# Minibinder mutations at the Asp f 15 interface

Target, the Aspergillus allergen Asp f 15: MKFTAVLSLLPLLLTSSLAAPVEVEIEERAAAAASTVSWDAKFDVAGSSMTTVACSDGTNGLMTKGYSTFGSLPSFPRIGGAPTIPGWNSPQCGACYSLEYNGRSIYITAIDAAPGGFNIGMTAMNTLTNGQAEALGRLKDIRFGFMRCVNADLNE

Starting binder, a helical protein of 76 residues: SINDLSEEERAYLEEDLSSMKAMMAYFINQAKNGNAEEQEEEMKTFLEDMGAILYEEFGVTAEEFEEIVAAILASI

The site combined strands and loops. Binder helix 1 lay against the target's F144, F146, P83, T84 and Q92, while helix 2 reached its A31 and F146. Acidic binder residues paired with the target's R29, R143 and R148. All structures and binding effects here were computed from predictions of the interface, and none was measured.

Mutant 1. Y to E at position 12 and I to M at position 53. Y12, in helix 1, had packed against the target's R148 and made a backbone hydrogen bond to it; I53, in helix 2, had rested on the target's I26 and R29. The predicted effect on binding was unfavorable. The binder shifted, with E12 only grazing R148 and M53 the target's F146. Lost packing at either position could have been responsible.

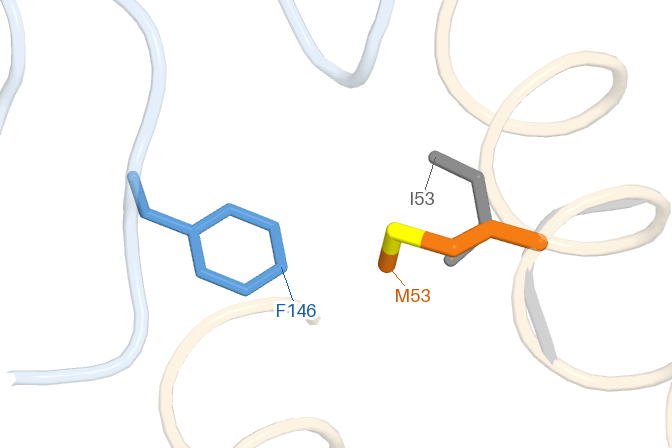
I to M at position 53 near the target's F146, with the old side chain gray, the new one orange and target residues blue. Dashes in these pictures mark polar contacts in a single prediction; the description keeps to bonds found in a majority of the models.

Mutant 2. S to F at position 19 and F to T at position 46. S19 (helix 1) and F46 (helix 2) had both touched the target's F146, and F46 also its A31. With these mutations, the complex was predicted to be far less stable. No reliable binding arrangement emerged. A ring may have crowded position 19, or threonine left a gap at 46.

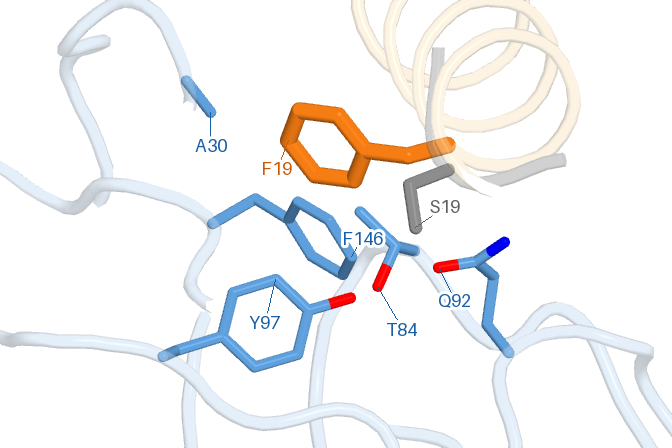
S to F at position 19, with the target's Q92, Y97 and F146.

Mutant 3. D to N at position 16. D16, in helix 1, had formed salt bridges with the target's R29 and R148. Afterwards, the modelled binder held on far more loosely than the best design so far. It could not be placed with confidence. Asparagine is nearly the same shape as aspartate but neutral, which suggested that the two arginines needed the charge.

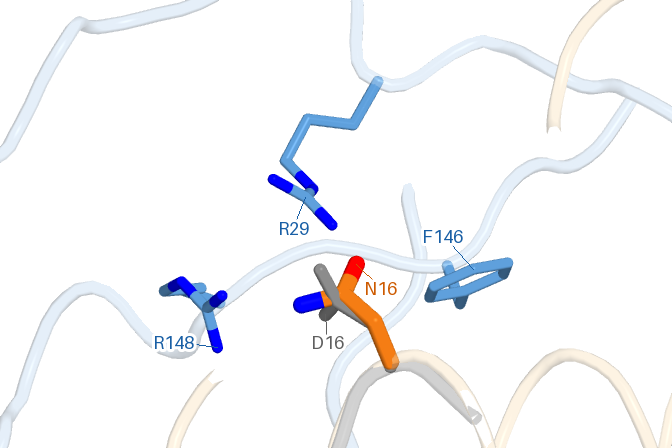
D to N at position 16, overlaid on the earlier pose, with the target's R29 and R148.

Mutant 4. E to D at position 9 and A to S at position 22, both in helix 1. E9 had made no lasting target contact, while A22 had sat against the target's T84 and Q92. In the model, the pair left the binder much worse at binding. Its position became uncertain. Both replacements favor helices less, and serine may also have suited the snug contact poorly.

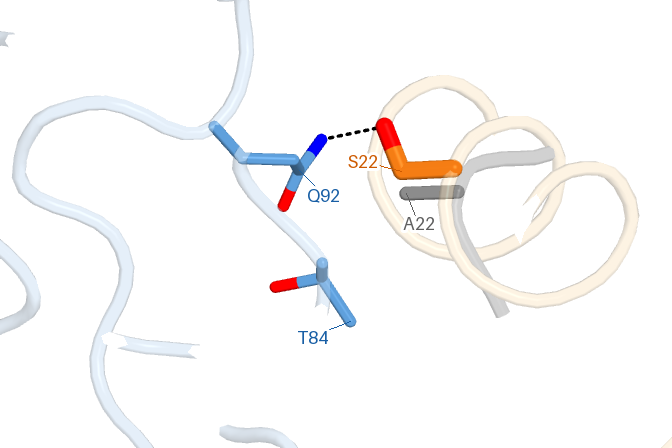
A to S at position 22, with the target's T84 and Q92.

Mutant 5. M to I at position 20 and E to P at position 42. M20, in helix 1, had brushed the target's F146; E42, in helix 2, had formed a salt bridge with its R143. The computed effect was strongly unfavorable. No dependable pose was found. Proline removes the charge and disrupts helical hydrogen bonding, making it the likelier cause, although it was not tested alone.

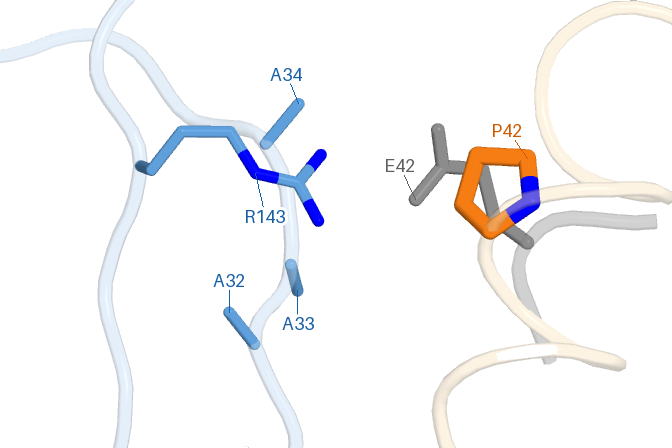
E to P at position 42, overlaid on the earlier pose, with the target's A33 and R143.

Mutant 6. A to G at position 22 and Y to Q at position 26. A22 had contacted the target's T84 and Q92. Y26, a turn further along helix 1, had packed against the target's P83 and F144 and hydrogen-bonded to its A34 backbone. The mutant complex was expected to be much less stable. Its arrangement was unresolved, plausibly because both mutations removed packing surface and glycine loosened the helix.

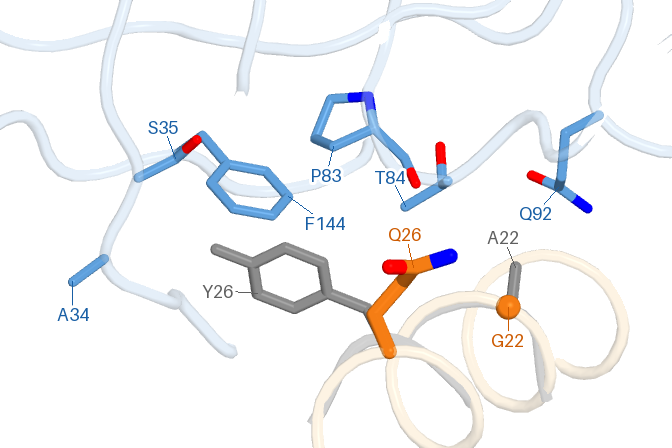
Y to Q at position 26 and A to G at position 22, overlaid on the earlier pose, with the target's A34, P83, Q92 and F144.

Mutant 7. E to Q at position 42 and M to D at position 50, both in helix 2. E42 had paired with the target's R143, and M50 had covered its A31 and F146. The predicted grip was far looser than that of the best design so far. The binder moved, leaving Q42 and D50 with only glancing contacts. Its Y26 gained the target's A33, but its Y12 lost the hydrogen bond to R148. The missing salt bridge and a charge beside a hydrophobic patch probably both hurt.

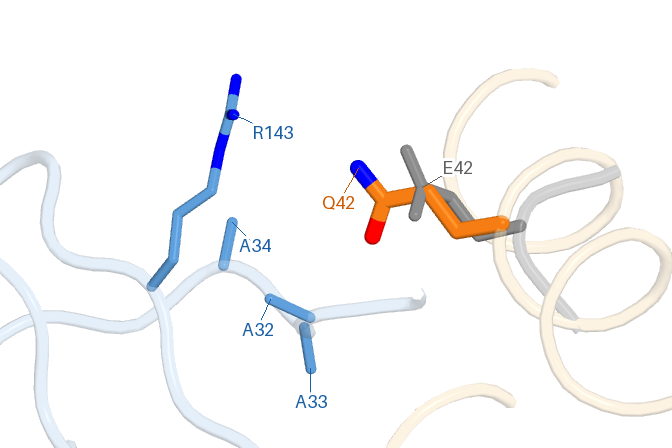
E to Q at position 42, with the target's A34 and R143.

Mutant 8. S to L at position 19 and E to F at position 57. S19 had touched the target's F146, and E57, in helix 2, had bridged its R29 and R148. The model rated this mutant a much poorer binder. It offered no trustworthy placement. Removing an acid from the arginines could explain this, as could another bulky hydrophobic residue at 19.

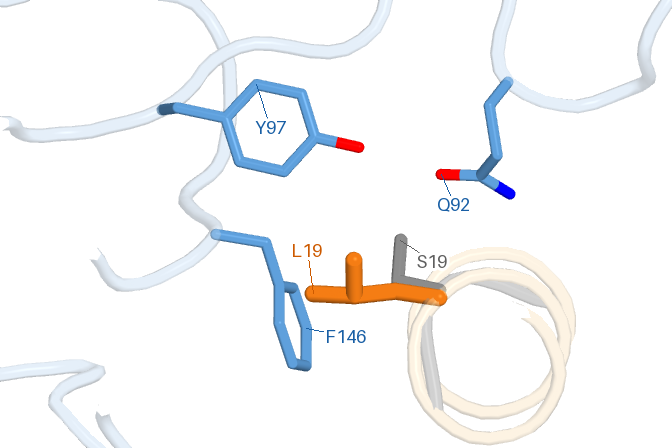
S to L at position 19, overlaid on the earlier pose, with the target's Q92 and F146.

Mutant 9. D to Y at position 16 and M to A at position 50. D16 had paired with the target's R29 and R148, and M50 had packed against its A31 and F146. The change was predicted to be unfavorable. In a shifted pose, Y16 lay on F146, A50 had no stable contact, and the binder's I28, A31 and E40 reached the target's F3. The new packing apparently could not replace what was lost.

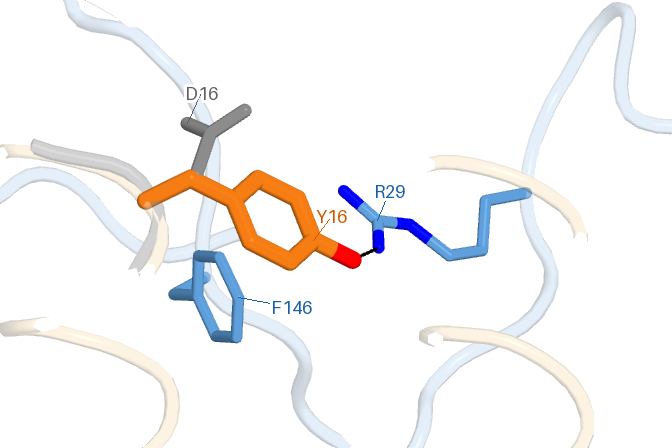
D to Y at position 16, with the target's R29 and F146.

Mutant 10. D to K at position 49. D49, in helix 2, had rested against the target's A31. With lysine there, the complex was predicted to be more stable, and this became the best design so far. K49 still met A31, while the binder shifted and its M50 left that residue. The contacts did not explain the gain, though lysine favors helices more and may have eased repulsion near the target's E28.

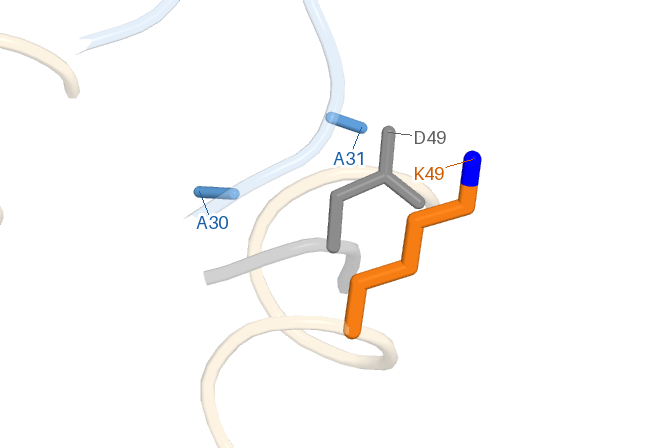
D to K at position 49, with the target's A30 and A31.

Mutant 11. Y to L at position 12. Y12 had given the target's R148 both packing and a backbone hydrogen bond. The modelled binder held on about as tightly as the best design so far, and the mutation was not kept. L12 still packed against R148, without the hydrogen bond. A nonpolar surface along the arginine seemed sufficient, consistent with the poorer showing of glutamate in mutant 1.

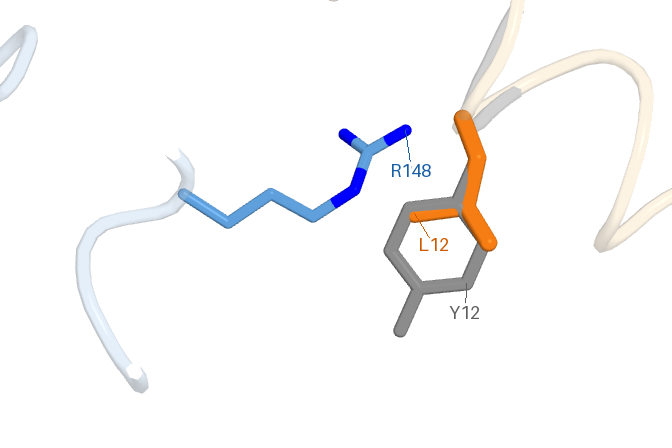
Y to L at position 12, with the target's R148.

Mutant 12. S to N at position 19. S19 had lain against the target's F146. In the model, this left the binder better at binding, and it was carried forward alongside K49. N19 kept that contact. Elsewhere, the binder's A31 and M43 met the target's F3, and its K44 met the target's L9. A modest polar residue may have fitted where phenylalanine and leucine did not, but the local contacts gave no clear reason.

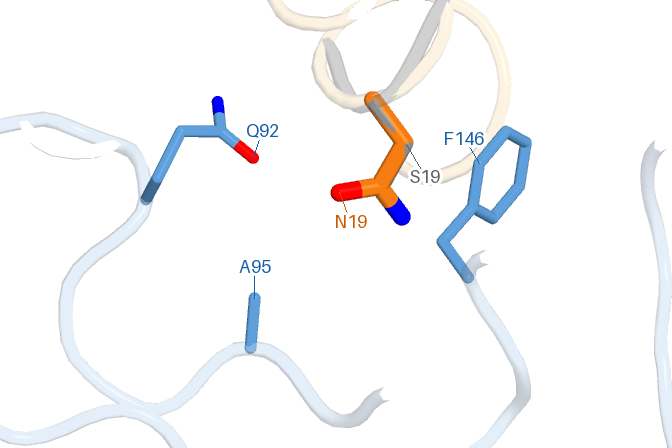
S to N at position 19, with the target's Q92, A95 and F146.

Mutant 13. K to P at position 49. By this stage, K49 had only skimmed the target's A31. The computed effect on binding was highly unfavorable. P49 packed against the target's A30, so contact was not simply lost. More likely, proline distorted helix 2, which carried several other interface residues.

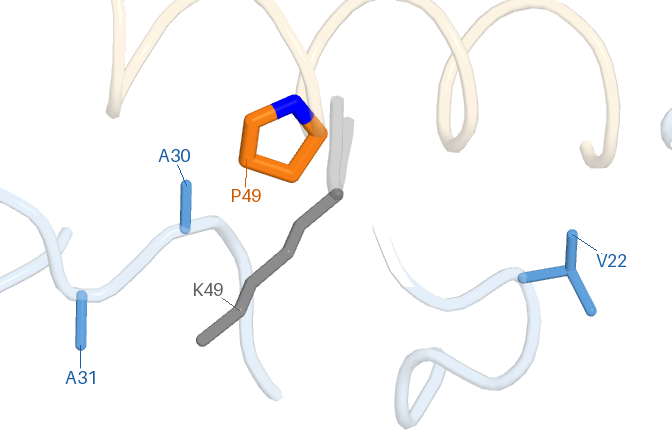
K to P at position 49, with the target's A30 and A31.

Mutant 14. L to A at position 73. L73, in helix 3, had touched the target's V6. The complex was expected to be about as stable as before, and leucine was retained. A73 made no persistent contact, and the binder's I28, A31 and M43 all left the target's F3. These contacts with the target's N-terminal stretch therefore seemed to contribute little.

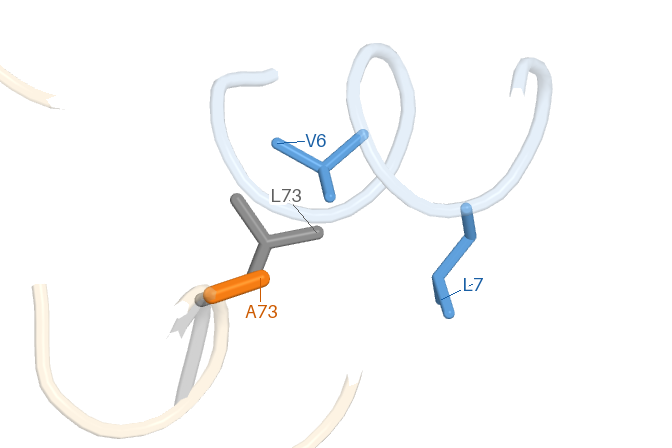
L to A at position 73, with the target's V6 and L7.

Mutant 15. A to V at position 36 and E to I at position 42, both in helix 2. A36 had lacked a regular target contact, while E42 had paired with the target's R143. The mutant was predicted to hold on more loosely than the best design so far. V36 reached the target's M1, and I42 just brushed its A32. The lost salt bridge was a plausible cause: every mutant replacing E42 fared worse, though each carried a second mutation.

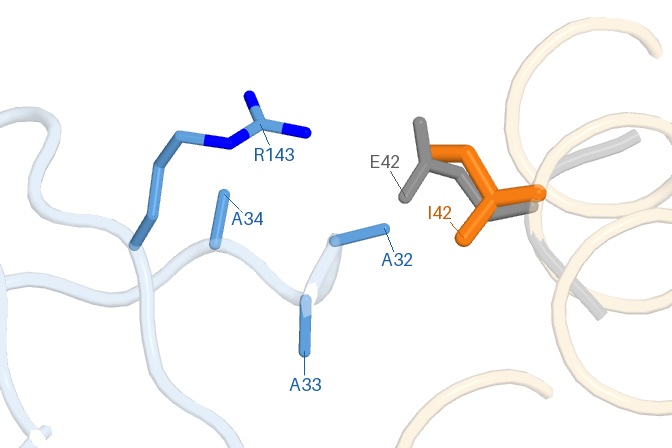
E to I at position 42, with the target's A32 and R143.

Mutant 16. F to Y at position 46 and A to E at position 52, both in helix 2. F46 had packed against the target's A30, A31 and F146, and A52 had grazed its V22. The modelled binder appeared better at binding, and both mutations were kept. The pose shifted: Y46 lay on the target's A32, E52 had no consistent partner, and the binder's N19 gained a hydrogen bond to the target's Q92. Some contacts with the target's F3 and V6 disappeared. The new seating may have helped, but neither mutation could be credited alone.

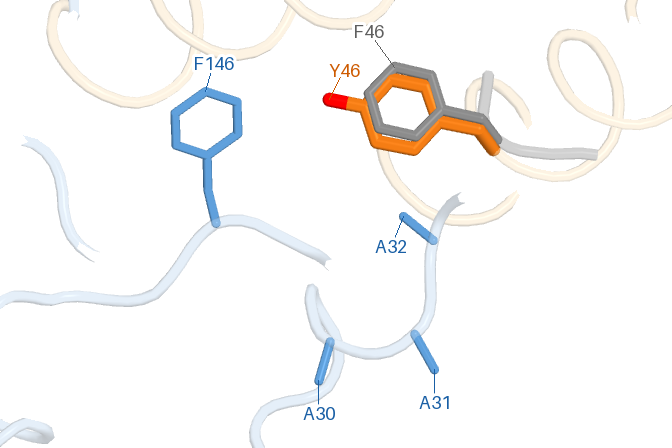
F to Y at position 46, with the target's A31, A32 and F146.

Mutant 17. Y to W at position 26. Y26 had packed against the target's A33, P83 and F144 and hydrogen-bonded to its A34 backbone. The predicted effect was strongly unfavorable. W26 kept P83 and F144 and reached the target's S35, but lost A33 and the hydrogen bond. Together with mutant 6, this suggested a need for tyrosine's particular combination of ring and hydroxyl.

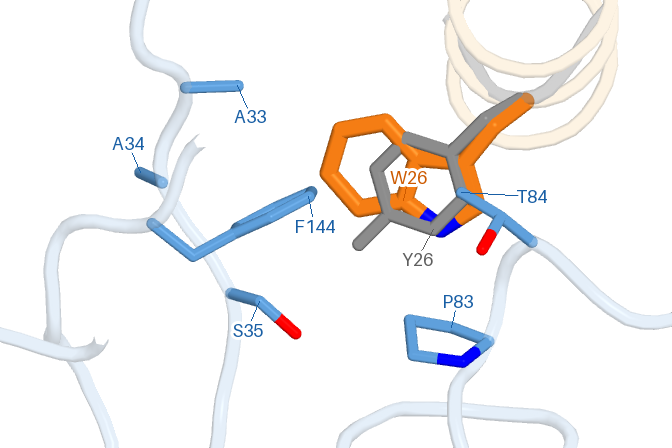
Y to W at position 26, with the target's A34, S35, P83 and F144.

Mutant 18. E to L at position 15 and F to W at position 58. E15, in helix 1, had formed a salt bridge with the target's R148, which F58, in helix 2, had touched lightly. The resulting complex was computed to be far less stable. L15 merely grazed the target's N155, W58 stayed marginal, and the binder's Y12 came off R148. Weaker engagement of that arginine was the likely reason, though the larger ring may have contributed.

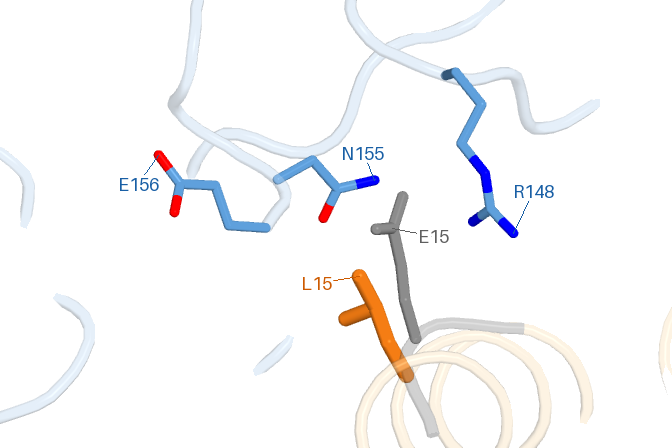
E to L at position 15, with the target's R148 and N155.

Mutant 19. D to N at position 16 and I to M at position 53. D16 had bridged the target's R29 and R148, and I53 had packed against its E28 and R29. The predicted hold was looser than that of the best design so far. The binder shifted, neither new residue kept a contact, and its E15 lost the salt bridge to R148. As in mutant 3, neutralizing position 16 probably hurt, while the share due to M53 remained unknown.

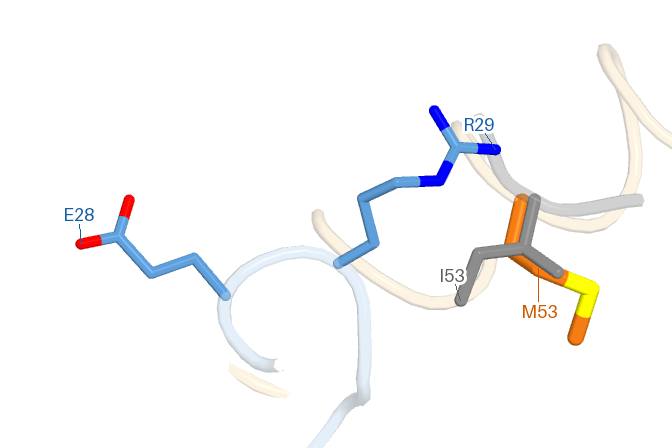
I to M at position 53, with the target's E28 and R29.

The best design overall was mutant 16, predicted to bind far better than the start and with a confidently modelled interface. It carried S to N at position 19, F to Y at position 46, D to K at position 49 and A to E at position 52.

Final sequence: SINDLSEEERAYLEEDLSNMKAMMAYFINQAKNGNAEEQEEEMKTYLEKMGEILYEEFGVTAEEFEEIVAAILASI

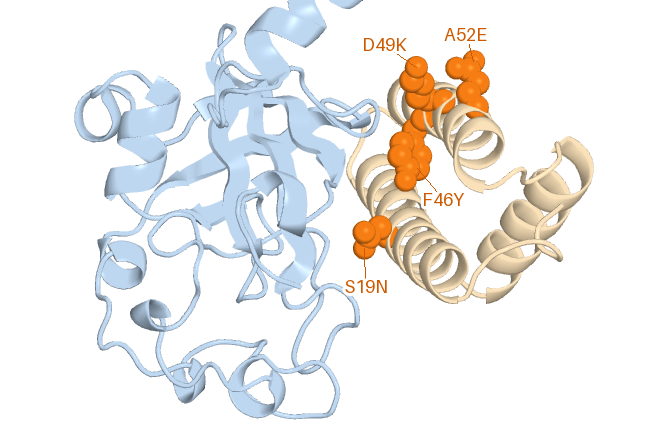
The final complex, with the target pale blue, the binder pale orange and side chains that differ from the start as orange spheres.

The predictions favored a binder that met the target's arginines with acids: E15 and D16 at R148, D16 and E57 at R29, and E42 at R143. Only D16 was tested alone. They also favored tyrosine at binder position 26, packed against the target's P83 and F144 and bonded to its A34 backbone. Nearby, the binder's M23 covered F144 and F146, and its small A22 and polar S18 and N19 met Q92.

On helix 2, the favored design had an aromatic residue at 46, lysine at 49 and isoleucine at 53, along the target's stretch from E28 to A32. Binder position 12 accepted tyrosine or leucine, and L73 seemed dispensable. The predictions argued against removing the interface acids, replacing Y26 or putting proline in helix 2. Less certainly, since these came only in paired mutations, they disfavored bulky hydrophobic residues at 19 and replacing A22 or M50.